Editing an antibody Fv against a Myxococcales nucleotidyltransferase

The target was a nucleotidyltransferase from Myxococcales, possibly a single domain of the full protein. Its site spanned helices, strands and connecting loops, and mixed hydrophobic side chains with charged ones. The structures and binding effects described here are computed estimates that only experiment could confirm.

Target sequence: MNSDFDALLSRLAQYRVKYLVVGGYAVIHYCEPRYTKDIDIFVEASVVNAGRLRSALEDFAGPLPELSDEDLCDPKRVIMMGRPPTRIDILKSIDGVRFQTAWRNRARVKIGDRMVNLISRRDLIRNKQASGRPQDLLDLAWLRAK

Starting antibody: VH: QVQLVQSGAEVKKPGSSVKVSCKASGGIFSSYSFSWVRQAPGQGLEWMGWISPFNGKTNYAQKFQGRVIITADESSNTAYMELNSLKSEDTAVYYCAKRYSILGYPIDTGESGYSFIWGQGTMVTVSS VL: DIVLTQTPLSLPVSLGDQASISCRSSQSLLTSSGNTFLHWYLQKPGQSPKLLIYKVSNRASGVPDRFSGSGSGTDFTLKISRVEAEDLGVYFCSQIASNGELTFGAGTKLELK

Structure prediction before any mutation:
Amino acid sequence: MNSDFDALLSRLAQYRVKYLVVGGYAVIHYCEPRYTKDIDIFVEASVVNAGRLRSALEDFAGPLPELSDEDLCDPKRVIMMGRPPTRIDILKSIDGVRFQTAWRNRARVKIGDRMVNLISRRDLIRNKQASGRPQDLLDLAWLRAK
Amino acid sequence: QVQLVQSGAEVKKPGSSVKVSCKASGGIFSSYSFSWVRQAPGQGLEWMGWISPFNGKTNYAQKFQGRVIITADESSNTAYMELNSLKSEDTAVYYCAKRYSILGYPIDTGESGYSFIWGQGTMVTVSS
Amino acid sequence: DIVLTQTPLSLPVSLGDQASISCRSSQSLLTSSGNTFLHWYLQKPGQSPKLLIYKVSNRASGVPDRFSGSGSGTDFTLKISRVEAEDLGVYFCSQIASNGELTFGAGTKLELK
């Protein structure tokens, strides 16, 4: 696992952020290895969790003075960071899946040397079905066959 | 290419105002936050305030609250700093500096996330 | 409010000398995970400041390995193992507060004896 991804996940755990690893890293876990430069993280869009997320992000990347806690929980905003060419995306919403449901269904899995919260296989299928982009349809086919 | 170009030197009388411009090139203007920092002759660096052009949010140093106005014009890719009620101790070089902002562009977690790009500076002299 | 105190304010050297500059913070800059967002800038005469070291010890692109940064908590040090003519100027430590305020030390002028 990329060292920036591990460092971020460490801080999310330390600050008790409610989060789920989704997207390509979740597909790799359930199905067939494929290359991904990016990590996608789905977080609870609540004021309390936004405060915890701010603390984790600022410990990771430095101050974020432009963002209020309200902005941090806004489902319309994607927080994007990382060292080029790799990217970390922090999402407050994903298609077809509610955070509270996915949180209850979450898997605890090892990615690299770190135990992380991962979206369940079933909720990942729901997400890919609702998104419907070409890569999502490819991922969906693999997820259903396994 | 030049990334931040500031307006030229100015000589002002006490009690007047100055407005310094900072034109940005290369990249998306709303992807940066802009700070204004001044340096009096022989002195250190003094932060005045910042603006995020994306949402217009500003913050001013307490020393300058009520005297400084920081604005941004996305149509011209230009940030501005206006300092009112000038005194002789306001004689300084005024710098604009930018960094990437999370609001509309990925924050670089490497060197460029902590590396400000500075303008060339604008000398403002306040004298009678 | 965080105050950064630099010592010395003036550091006369001969070329080839080792130089050491201290920055002390009024509050710990150490985060819970051990990160510290303290940076060093060099301002050469007639120029705007330029990033030298970020996050205590990471050299910016193009910065020679004769520059090193160290420290933790409240005490930070910039060292130059062998001063060259292009190293002369004013060195600042800096940090960014949660409200976006840029905090600077008063500066250390590195100059020839």

Residues are numbered sequentially along each chain, not by an antibody convention. Antibody residues are marked heavy or light, and all others belong to the target. Each variant was built from and compared with the parent sequence, the best design up to that point.

At the outset, heavy CDR-H3 lay against L64, E66, L67 and the stretch from I79 to R83, while light CDR-L1 gathered around D59.

The first variant combined heavy N55M with light G100Q. The asparagine had grazed E66, and the glycine had grazed P65. Against the target, these edits made for a far worse predicted binder, and both were dropped. No reliable pose emerged, so there were no new contacts to interpret. Losing a polar group beside an acid or a glycine from a loop could each have been costly.

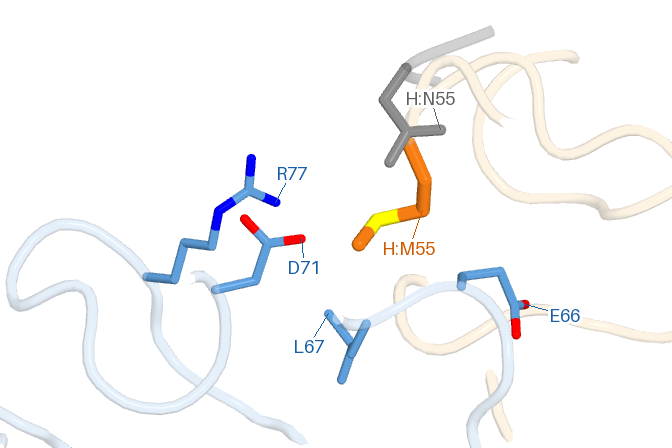
Heavy N55M is laid onto the parent pose near E66, L67, D71 and R77, with the old side chain gray, the new one orange and target residues blue. Each close-up shows one of several predicted models, with close polar atoms joined by dashes; the text counts only contacts that most of the models share.

The second variant carried heavy L103W and light S98K. The leucine had packed against E66 and L67, while the serine made only glancing contact with P63 and P65. Predicted binding after these edits was stronger, and the variant became the parent sequence. The tryptophan kept both contacts and also reached D71 and R77, whereas the lysine stayed as peripheral as the serine. The broad indole ring, able to cover both a leucine and the carbon stems of charged residues, was the likelier contributor.

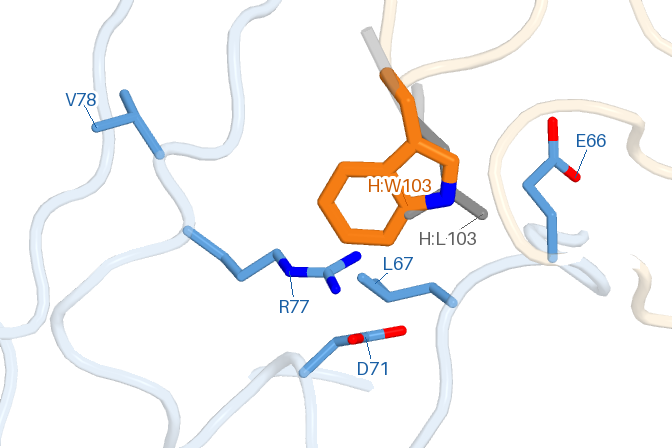
Heavy L103W is shown with E66, L67, D71, R77 and V78.

The third variant paired heavy S33I with light I96L. The serine had no consistent target contact, and the isoleucine only brushed P63 in this parent. Under these edits, computed affinity went up sharply, and both were carried forward. Heavy I33 packed against E66, and light L96 settled onto P63. Light S32 gained a backbone hydrogen bond to Q14, although heavy W103 lost L67 and heavy I107 lost M81. Better nonpolar packing at two neighbouring parts of the site plausibly explained the gain, but the credit could not be divided.

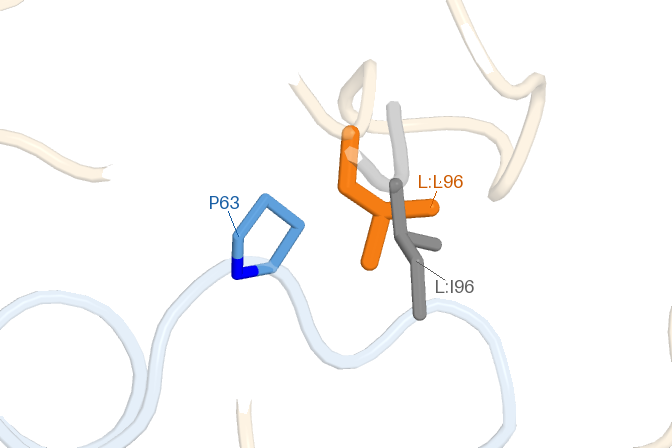
Light I96L is shown beside P63.

The fourth variant introduced heavy W103L and light K98S, restoring two starting residues. The tryptophan now packed against E66 and shared a backbone hydrogen bond with G82, and the lysine skimmed P63 and P65. The prediction placed this variant far below the parent sequence, which was retained. The pose shifted, leaving the leucine against E66 and D71. Some packing appeared elsewhere, but heavy Y105 lost F60 and A61, and heavy I107 lost D4. Since light position 98 remained marginal with either residue, the result suggested that the tryptophan helped seat the whole CDR-H3 loop.

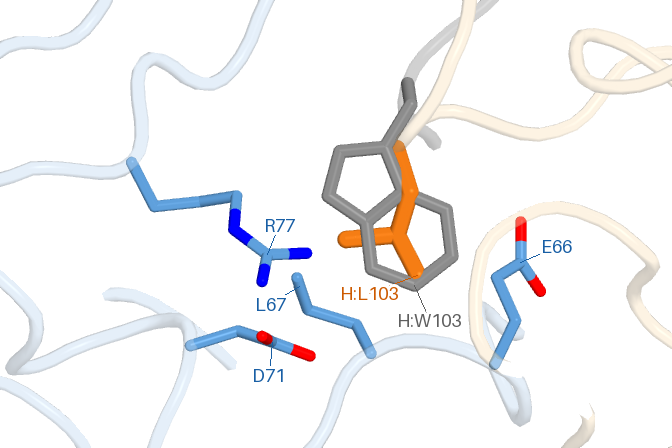
Heavy W103L is shown with E66, L67, D71 and R77, the parent laid onto the variant's pose.

The fifth variant joined heavy G104R to light L96I. The glycine had lightly touched G82 and R83, and the leucine had packed on P63. The pair made for a much poorer modelled binder and was discarded. The isoleucine still packed on P63, but the arginine only grazed V78 and M80. Despite gains elsewhere, heavy W103 lost E66, heavy Y105 lost F60, and heavy I107 lost T86. A long side chain in place of glycine may have distorted CDR-H3, although the light edit could also have contributed.

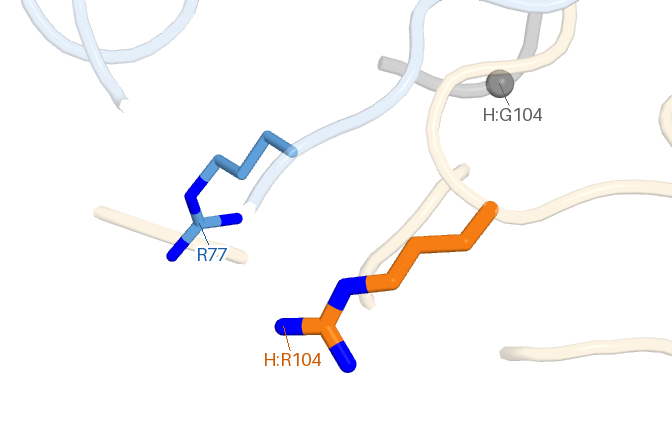
Heavy G104R is shown near R77, the parent laid onto the variant's pose.

The sixth variant contained light S32D and light S33D. Light S32 had hydrogen bonded through its backbone to Q14 and D59, while light S33 bonded to R11 and, through both side chain and backbone, to D59. Binding after these edits was predicted to be far weaker, and neither was kept. The antibody took a different pose in which neither aspartate held a stable contact. Two negative charges beside D59 probably replaced hydrogen bonding with repulsion.

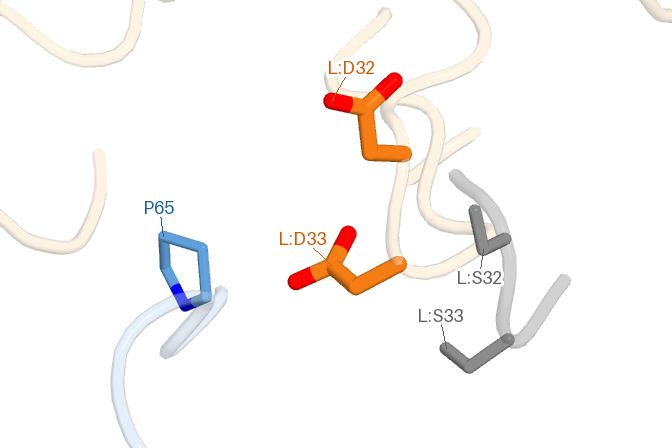
Light S32D and light S33D are shown with P65, the parent laid onto the variant's pose.

The seventh variant combined heavy D108E with light N35T. The aspartate had packed and hydrogen bonded with N2 and made a backbone bond to D4, and the asparagine had bonded to the backbone of D59. Expected affinity held roughly steady, so the parent sequence stood. The glutamate kept the N2 packing and the D4 bond but turned its other hydrogen bond to the backbone of S3. The threonine bonded to R11, and light K98 gained a salt bridge with E58. One set of polar contacts had apparently been traded for another of similar value.

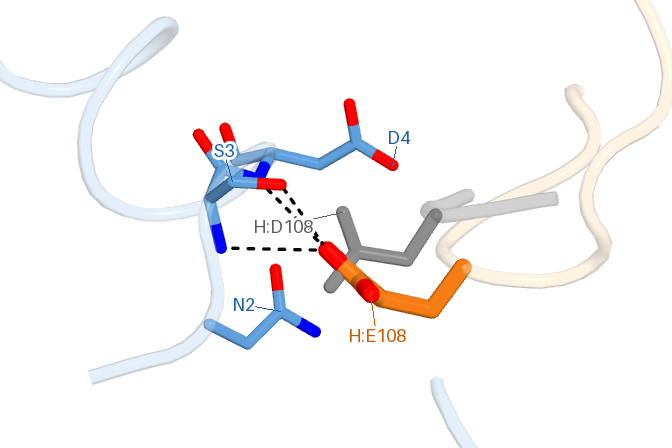
Heavy D108E is shown with N2, S3 and D4.

The eighth variant carried heavy W103K and light K98V. The tryptophan had contacted E66 and the backbone of G82, and the lysine had sat at the fringe of P63 and P65. The calculation placed the variant below the parent sequence, and it was set aside. In a different pose, heavy K103 made only a backbone hydrogen bond with M80, and the valine had no lasting contact. The lysine formed no salt bridge with E66 or D71, which suggested that ring surface mattered more here than opposite charge.

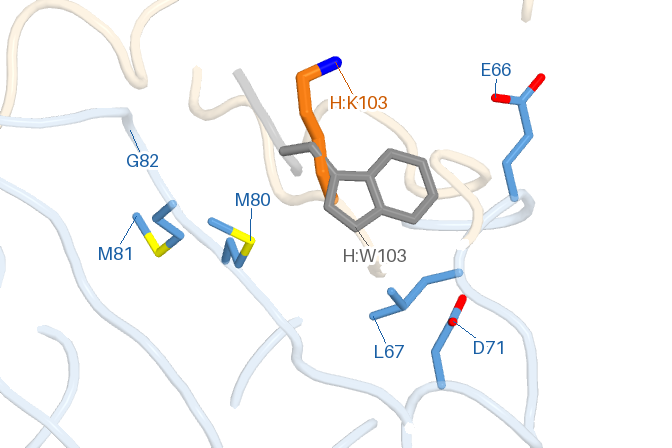
Heavy W103K is shown with E66, L67, D71, M80, M81 and G82.

The ninth variant paired heavy P53V with light K98S. The proline had no regular contact with the target, and the lysine only skimmed P63 and P65. Against the target, the edits made for a better predicted binder, which became the parent sequence. Neither new residue added a contact, but heavy I102 gained packing on I79, and heavy W103 gained L67 and D71. Any effect was presumably indirect, and the contacts did not reveal its source. The lysine was evidently dispensable here, which pointed further to heavy W103L as the liability in the fourth variant.

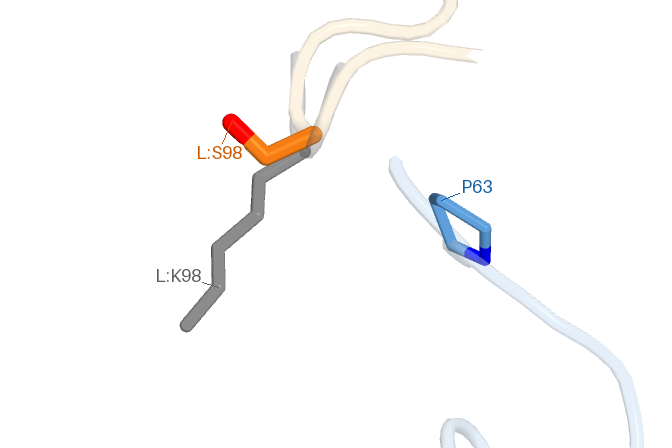
Light K98S is shown beside P63.

The tenth variant introduced heavy I33S and heavy W103L. Both old residues had packed against E66, and the tryptophan also covered L67 and D71. Computed binding afterwards was much weaker, and the edits were rejected. The serine packed and hydrogen bonded with E66, and the leucine kept L67 and D71, but the pose shifted. Heavy Y105 again lost F60, and the backbone bond to M80 passed from heavy G104 to heavy I107, as in the starting design. The larger side chains seemed to support a CDR-H3 arrangement whose loss an extra hydrogen bond could not offset.

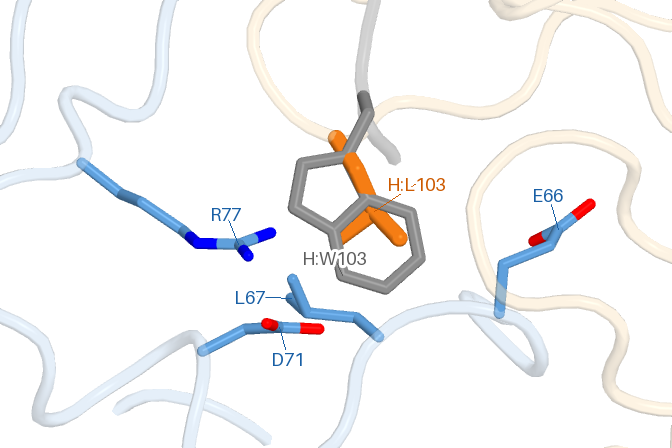
Heavy W103L is shown with E66, L67, D71 and R77, the parent laid onto the variant's pose.

The eleventh variant joined light S32D to light F37V. The serine had packed on Y15 and made a backbone bond to Q14, and the phenylalanine had lain across D59, A61 and G62. Under these edits, modelled affinity fell steeply, and the parent sequence was kept. The pose moved, and neither new residue stayed in contact. Light T31 and light S33 lost hydrogen bonds to D59, and heavy R99 lost its salt bridge with E66. Valine was probably too short to replace the ring, and aspartate may again have been repelled.

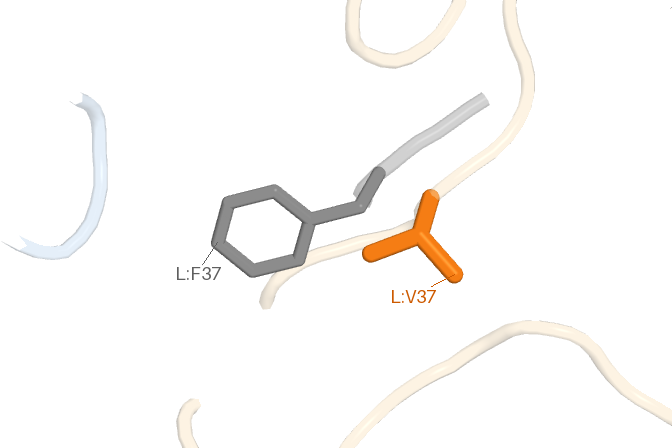
Light F37V is shown with the parent laid onto the variant's pose and no target residue close enough to draw.

The twelfth variant contained light S33G and light L96R. The serine had bonded to D59 through side chain and backbone, and the leucine had rested on P63. The prediction ranked it well beneath the parent sequence, and it went no further. The antibody bound in another modelled pose, with the glycine backbone bonded to S55 and E58 and the arginine scarcely reaching P63. Removing a hydroxyl from D59 and putting a charge against a nonpolar proline were both plausible causes.

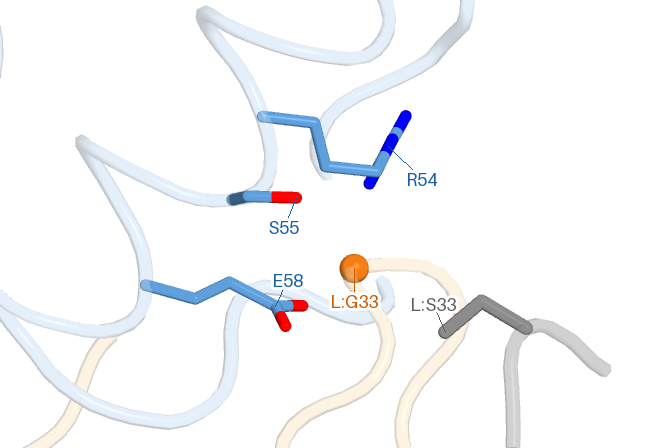
Light S33G is shown with R54, S55 and E58, the parent laid onto the variant's pose.

The thirteenth variant combined heavy I28F with light T31I. The isoleucine had packed on R83, and the threonine had both packed and hydrogen bonded with D59. The edits made for an essentially unchanged predicted binder and were not adopted. The phenylalanine still packed on R83, and light I31 kept the D59 packing without the hydrogen bond. That bond appeared expendable, perhaps because light S33 and light N35 also served D59, although opposing effects could have cancelled.

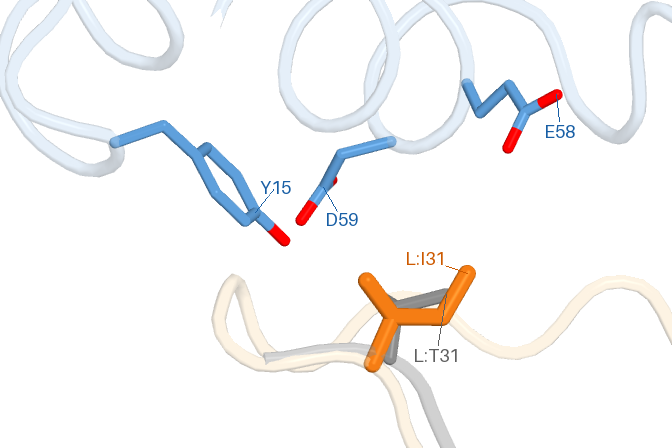
Light T31I is shown with Y15, E58 and D59.

The fourteenth variant carried light A97L and light G100P. The alanine had brushed P63, and the glycine had brushed P65. Binding after these edits was expected to be far weaker, and both were dropped. The pose changed, the leucine still only grazed P63, and the proline made no steady contact. As in the first variant, replacing light G100 accompanied a large loss, hinting that CDR-L3 needed glycine's backbone freedom, though neither variant isolated it.

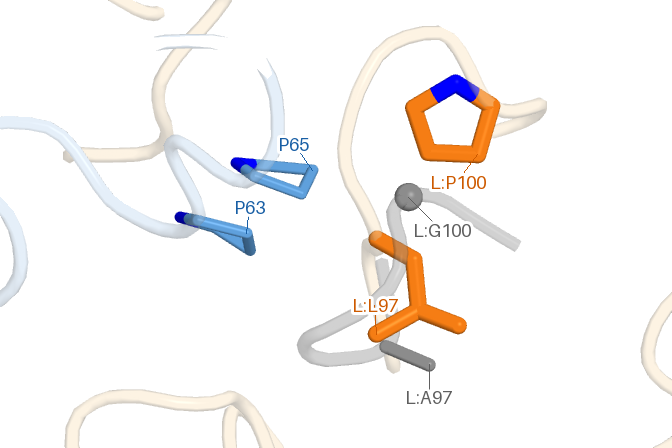
Light A97L and light G100P are shown with P63 and P65.

The best design was therefore the ninth variant, which differed from the start by heavy S33I, P53V and L103W and light I96L. It was predicted to bind far better than the starting antibody, with a confidently modelled interface.

Final antibody: VH: QVQLVQSGAEVKKPGSSVKVSCKASGGIFSSYIFSWVRQAPGQGLEWMGWISVFNGKTNYAQKFQGRVIITADESSNTAYMELNSLKSEDTAVYYCAKRYSIWGYPIDTGESGYSFIWGQGTMVTVSS VL: DIVLTQTPLSLPVSLGDQASISCRSSQSLLTSSGNTFLHWYLQKPGQSPKLLIYKVSNRASGVPDRFSGSGSGTDFTLKISRVEAEDLGVYFCSQLASNGELTFGAGTKLELK

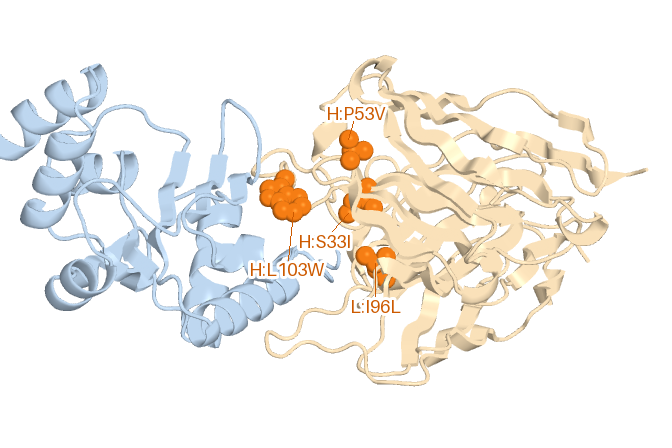
The final complex is shown with the target pale blue, the antibody pale orange and the side chains changed from the start as orange spheres.

The predictions favored a binder that surrounded E66, with tryptophan at heavy 103 extending over L67 and D71, isoleucine at heavy 33, and a salt bridge from heavy R99. Further along CDR-H3, heavy G104 and Y105 paired with the backbone of M80 and G82, while heavy I102, Y105 and I107 covered a hydrophobic surface that included F5, F60, L64, I79 and M81. On the light chain, the predictions favored small, uncharged polar residues at 32 and 33 near D59, an aromatic ring at 37 over A61 and G62, and leucine at 96 on P63. Heavy 28 and 108 and light 31 and 35 tolerated the substitutions tried. Because edits came in pairs, the cautions remained inferences: avoid acids near D59, leucine or lysine at heavy 103, a charge against P63, and replacement of the glycines at heavy 104 and light 100.